# Reading the interface between a minibinder and a bacterial imine deaminase

A lone tyrosine sits at the end of a helix in this binding site, amid small nonpolar side chains and a scattering of glutamates. It belongs to our target, a bacterial reactive intermediate/imine deaminase. A 68-residue minibinder faces the site with its first and third helices.

Target sequence: MHTKIHSDKAPAALGPYSQGISTTNRLYISGQLGVDAATGKMPDEFAEQAALVMRNIGFILAEAGFEFKDIVKTTIFLSSMENFGVINEIYGAYFTEHKPARSCFEVGRLPKDAKVEIEVIAEK

Starting binder: NAKLRLILGAAMVEMLRIANKAPKGEKKRRYRALKRALKREVRRNGLALGSYYRNFVRAMDRIFKRLR

Every structure and outcome below reflects a computational model's view of the interface, not a laboratory measurement. Each variant is compared with the template, meaning the best design so far, which at first is the starting binder. Replacements are always in the binder.

1. Does the I63→H variant bind the target less well than the template? Prediction: Yes, far less well. On helix 3, I63 rests against the target's E89 and I90. Histidine still touches I90 and forms a hydrogen bond to E89, but the binder's A59 loses contact with target A93. The polar ring seems a poor substitute for a nonpolar side chain here.

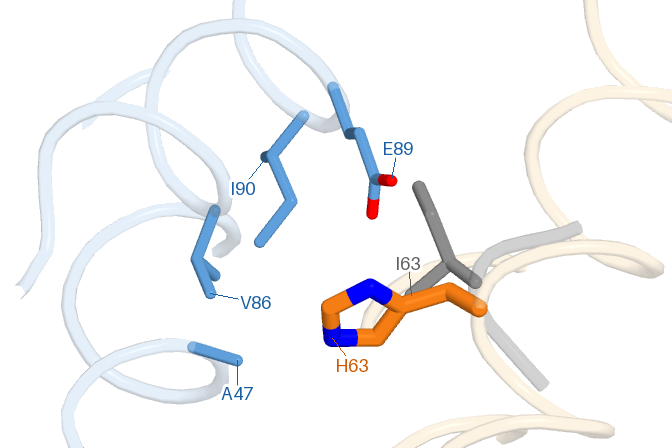
I63→H near target E89 and I90, with the old side chain gray, the new one orange and target residues blue. In every panel, a dashed line is a polar contact in that particular model; the discussion ignores those that don't recur across predictions.

2. Would L16→E/R66→W strengthen the binder's grip? Prediction: No, it weakens the grip greatly. L16, on helix 1, lies against target A47 and E48, while R66, on helix 3, only grazes target G85, V86 and E89. The variant cannot be placed reliably on the target. A negative charge beside E48 is a plausible culprit, though the two replacements cannot be separated.

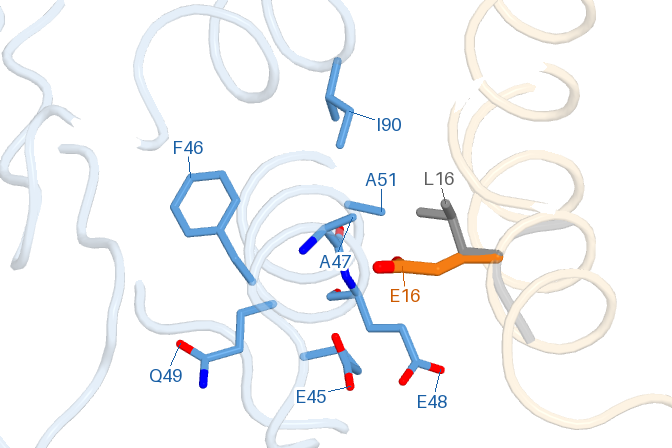
L16→E laid onto the template's pose, near target E45, A47 and E48.

3. Does F56→I improve or worsen binding? Prediction: It worsens binding sharply. The ring of F56, on helix 3, sits against target A93 and Y94, the site's tyrosine. With isoleucine, no dependable bound arrangement emerges. A shorter, branched side chain probably cannot cover the same surface.

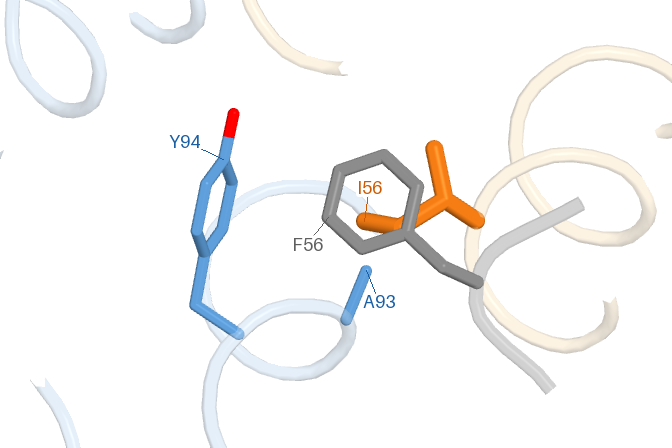
F56→I beside target A93 and Y94.

4. Is F56→L harmful or helpful to the complex? Prediction: Very harmful. Leucine generally suits a helix better than isoleucine, yet the binder's position again becomes uncertain. This suggests that being nonpolar is not enough, and that target A93 and Y94 favor the size or flat face of phenylalanine.

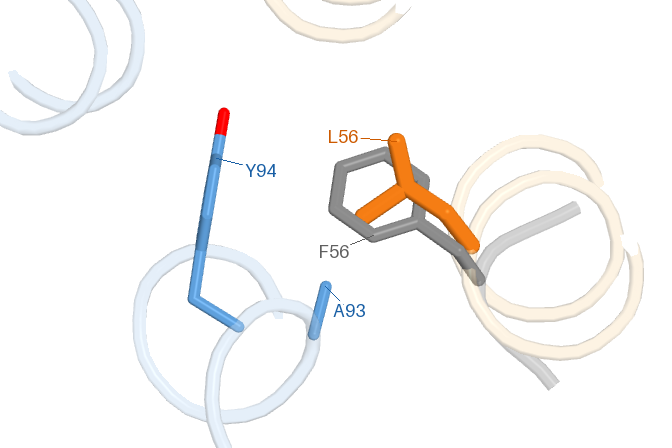
F56→L beside target A93 and Y94.

5. Imagine the template with only G9→I changed. How would its affinity compare? Prediction: Much lower. G9, on helix 1, makes only faint contact with target R55 and Y94. Isoleucine may be too bulky for the space between the chains, although this variant yields no trustworthy complex in which to check.

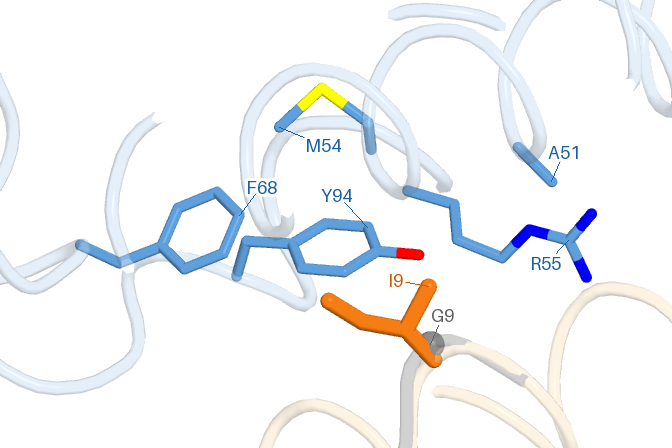
G9→I among target A51, M54, R55, F68 and Y94.

6. Could V13→N boost binding? Prediction: No, it likely reduces binding. On helix 1, V13 nestles against target A51, L52 and R55, and asparagine keeps only R55. The binder's R17 also loses its salt bridge to target D36. New contacts from binder R5 to target E67, and binder R66 to target V86, apparently cannot make up for the lost nonpolar packing.

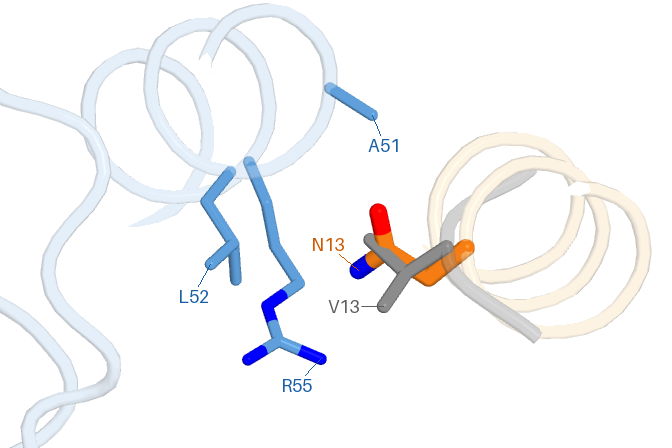
V13→N facing target A51, L52 and R55.

7. Does the V13→Y/F56→M variant bind less well than the template? Prediction: Yes, by a wide margin. Tyrosine keeps target A51 and L52 but trades R55 for E48, while methionine still meets target A93 and Y94. Elsewhere, binder A2 leaves target E67, binder R17 leaves target D36, and binder Y52 loses its hydrogen bond to the backbone of target Y94. Such scattered losses suggest a shifted fit, which either replacement could cause.

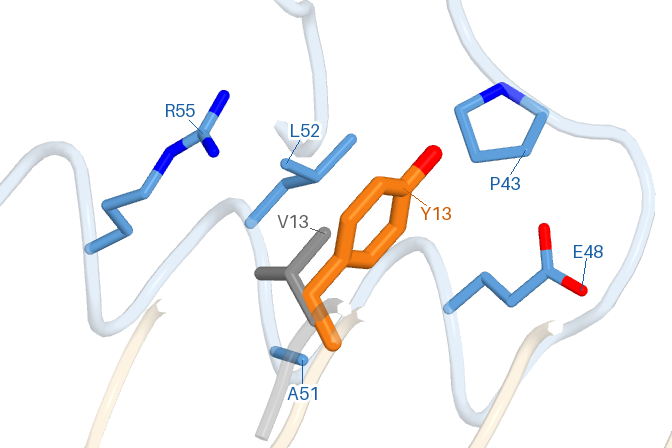
V13→Y near target E48, A51, L52 and R55.

8. Would L16→V strengthen the binder's hold? Prediction: Yes, it strengthens binding. Valine keeps leucine's contacts with target A47 and E48. Next door, binder R17 now leans on E48 and forms a salt bridge with it, and binder N20 gains a hydrogen bond to target E45. The shorter side chain may let this end of helix 1 settle closer. This variant becomes the template.

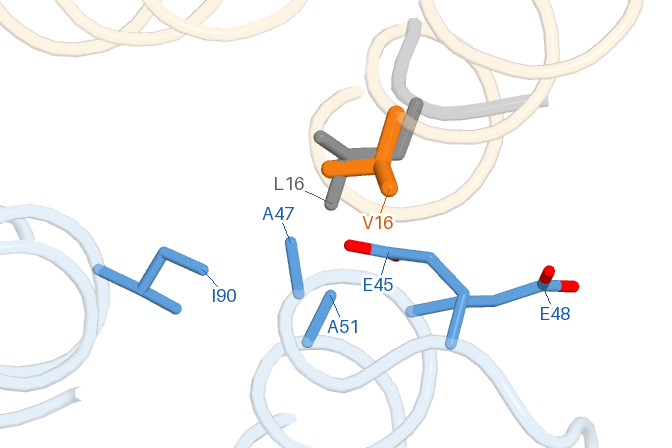
L16→V near target E45, A47 and E48.

9. Does V13→M improve or worsen binding? Prediction: It worsens binding. Methionine touches the same target residues as valine: A51, L52 and R55. However, binder R17 gives up its packing and salt bridge with target E48, and binder R5 its salt bridge with target E97. The longer side chain may prop the helix away from the surface.

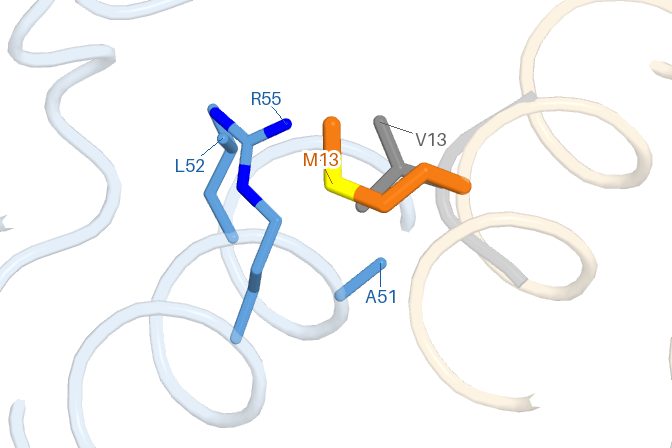
V13→M facing target A51, L52 and R55.

10. Is A10→W/R66→Y harmful or helpful to the complex? Prediction: Neither; it is roughly neutral. Position 10, on helix 1, only brushes target R55, whether it holds alanine or tryptophan. R66 lies against target G85 and V86 in this template, and tyrosine retains V86. Both positions seem peripheral enough to accept a large ring without profiting from it. The template stays as it is.

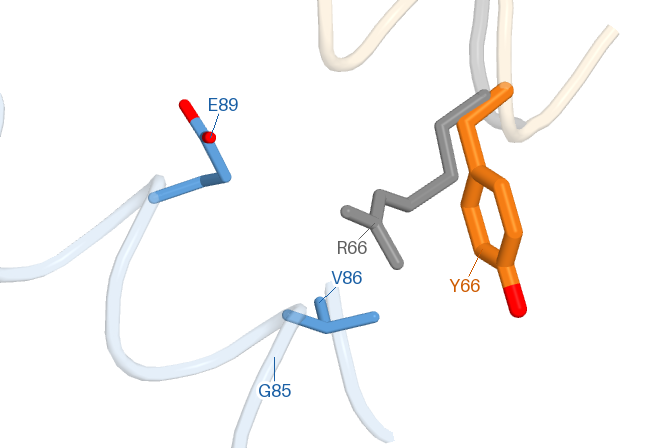
R66→Y near target G85, V86 and E89.

11. Suppose the only change is I63→K. How would affinity compare? Prediction: Far lower than the template's. Lysine forms a salt bridge with target E89 but lets go of target I90, which binder M12 now touches. Meanwhile, binder R62 loses its own bridge to E89. As with histidine, a new polar bond appears to be a poor trade for isoleucine's nonpolar fit.

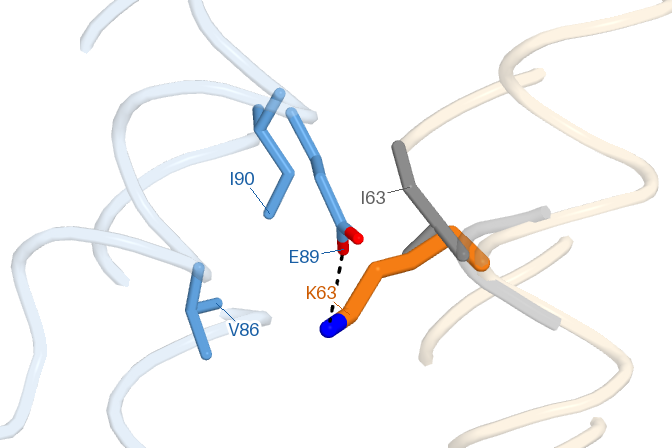
I63→K near target V86, E89 and I90.

12. Could G9→A/N20→L boost affinity for the target? Prediction: Yes, it likely does. Alanine's methyl group settles against target R55 and Y94, which glycine hardly reaches. Farther along helix 1, leucine stays against target E45 but gives up asparagine's hydrogen bond. Snugger packing may help, and both new residues generally favor helices more than the old ones, but neither can claim the credit alone. Both are carried forward.

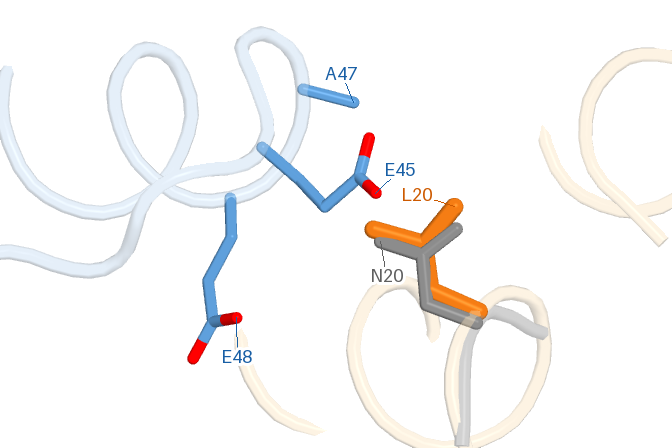
N20→L near target E45, A47 and E48.

13. Does the R5→E variant bind less well than the template? Prediction: No, it binds better. Early in helix 1, R5 touches target F68 and forms a salt bridge with target E97. Glutamate loses that bridge, but lies against target E67 and F68 and hydrogen-bonds to the F68 backbone. Binder A2 leaves E67, while new hydrogen bonds join the backbone of binder N1 to E67, and binder S51 to E97. These gains seem to outweigh the like charge nearby on E67. The template now includes E5.

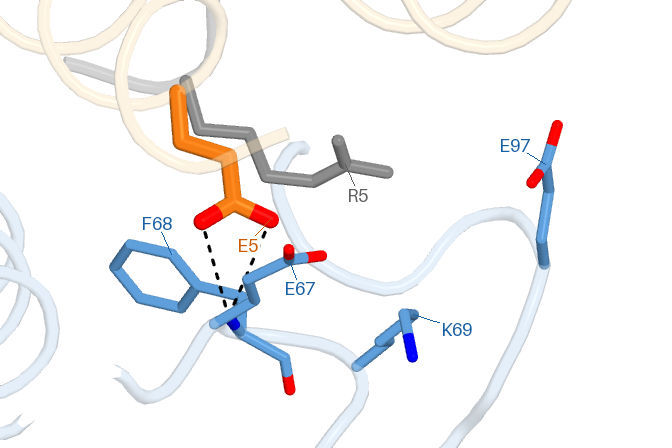
R5→E near target E67, F68, K69 and E97.

14. Would L6→I tighten the binder's grip? Prediction: No, binding stays roughly where it is. From helix 1, either side chain covers target G58 and F59, so this patch seems to accept both branching patterns. An added contact between binder A2 and target A62 makes no clear difference, and the template keeps leucine.

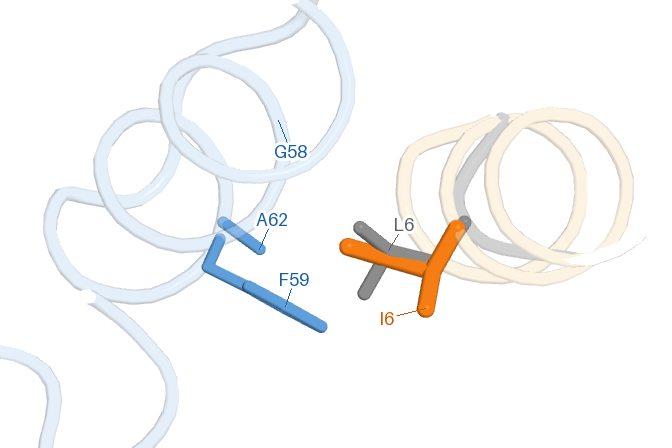
L6→I beside target G58, F59 and A62.

15. Does V16→Y improve or worsen binding? Prediction: It worsens binding. Tyrosine keeps target A47, leaves E48 and reaches A51 and I90. Binder I63 loses its own contact with I90, binder R17 stops packing against E48, and the salt bridge to target E89 passes from binder R62 to R66. The large ring probably crowds neighbors that are already well placed.

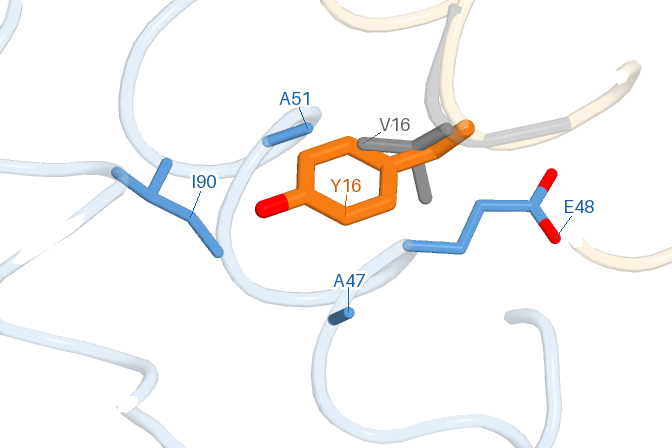
V16→Y among target A47, E48, A51 and I90.

16. Is R66→E harmful or helpful to the complex? Prediction: Neither; it looks neutral. Arginine rests on target G85 and V86, whereas glutamate makes no lasting contact with the target. Reversing the charge and losing that packing have little effect, which suggests that position 66 contributes little. The template retains R66.

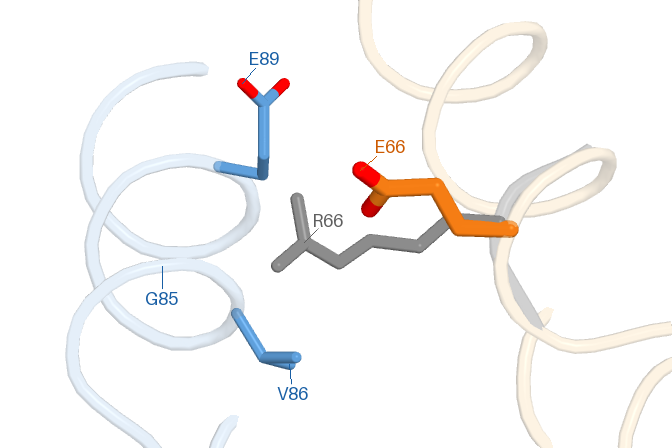
R66→E near target G85, V86 and E89.

17. Picture the template with A9→E/Y52→F. How would its affinity compare? Prediction: Lower. Glutamate keeps target R55 and Y94 and extends to G58 and F68, while binder L6 trades target G58 for A62. On helix 3, phenylalanine lacks tyrosine's hydroxyl, so the hydrogen bond to the backbone of target Y94 disappears, and packing against target Y94 and E97 fades. The cost could come from a charge in a tight space, from the missing bond, or from both.

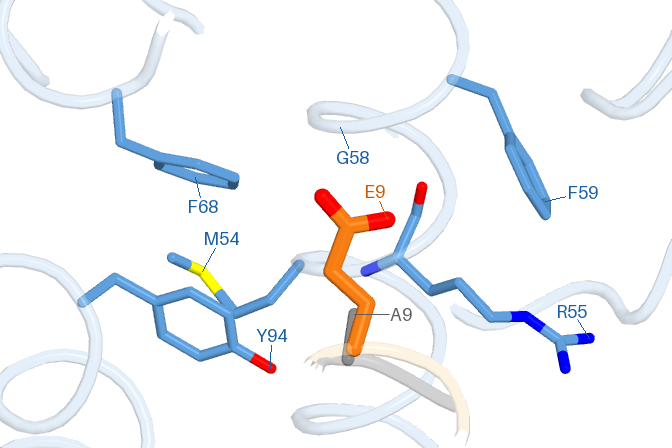
A9→E among target R55, G58, F68 and Y94.

18. Could Y52→R boost binding? Prediction: No, binding likely stays level. Arginine preserves both the packing against target Y94 and the hydrogen bond to its backbone, although it no longer rests on target E97 and binder E5 stops packing against target E67. Engaging Y94 may matter more here than having an aromatic ring. The template keeps Y52.

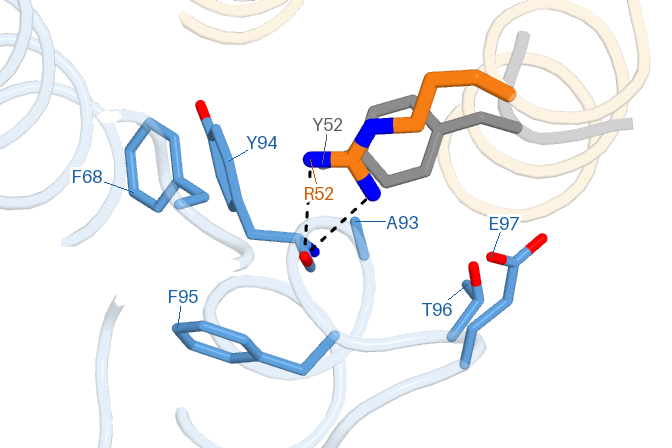
Y52→R near target A93, Y94, T96 and E97.

The best design overall is variant 13, which carries R5→E/G9→A/L16→V/N20→L. It is predicted to bind far better than the starting binder, and its interface is modeled with confidence.

Final binder: NAKLELILAAAMVEMVRIALKAPKGEKKRRYRALKRALKREVRRNGLALGSYYRNFVRAMDRIFKRLR

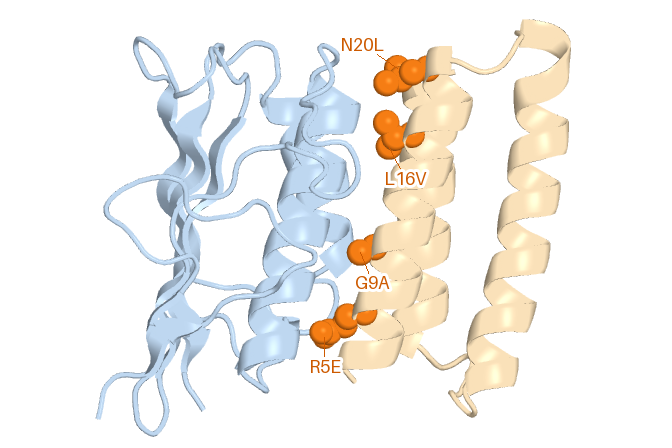
The final complex, with the target pale blue, the binder pale orange and side chains that differ from the start as orange spheres.

So what does this target want from a binder? Along helix 1, the predictions favor compact nonpolar side chains: valine at 13 against target A51, L52 and R55, valine at 16 against target A47 and E48, and leucine or isoleucine at 6 over target G58 and F59. Alanine at 9 and leucine at 20 are favored as a pair. Polar contacts flank this strip, with binder E5 bonding to the backbone of target F68, binder R17 bridging to target D36 and E48, and binder K21 also reaching E48.

Along helix 3, they favor phenylalanine at 56 against target A93 and Y94, isoleucine at 63 against target E89 and I90, and a side chain at 52, tyrosine or arginine, that can donate a hydrogen bond to the Y94 backbone. Binder positions 10 and 66 look tolerant.

The predictions argue against bulky side chains at binder positions 9, 13 and 16, polar ones at 13 and 63, and aliphatic substitutes for the ring at 56. They also favor judging each replacement across the whole interface, since a bond gained at one position can come with losses at its neighbors.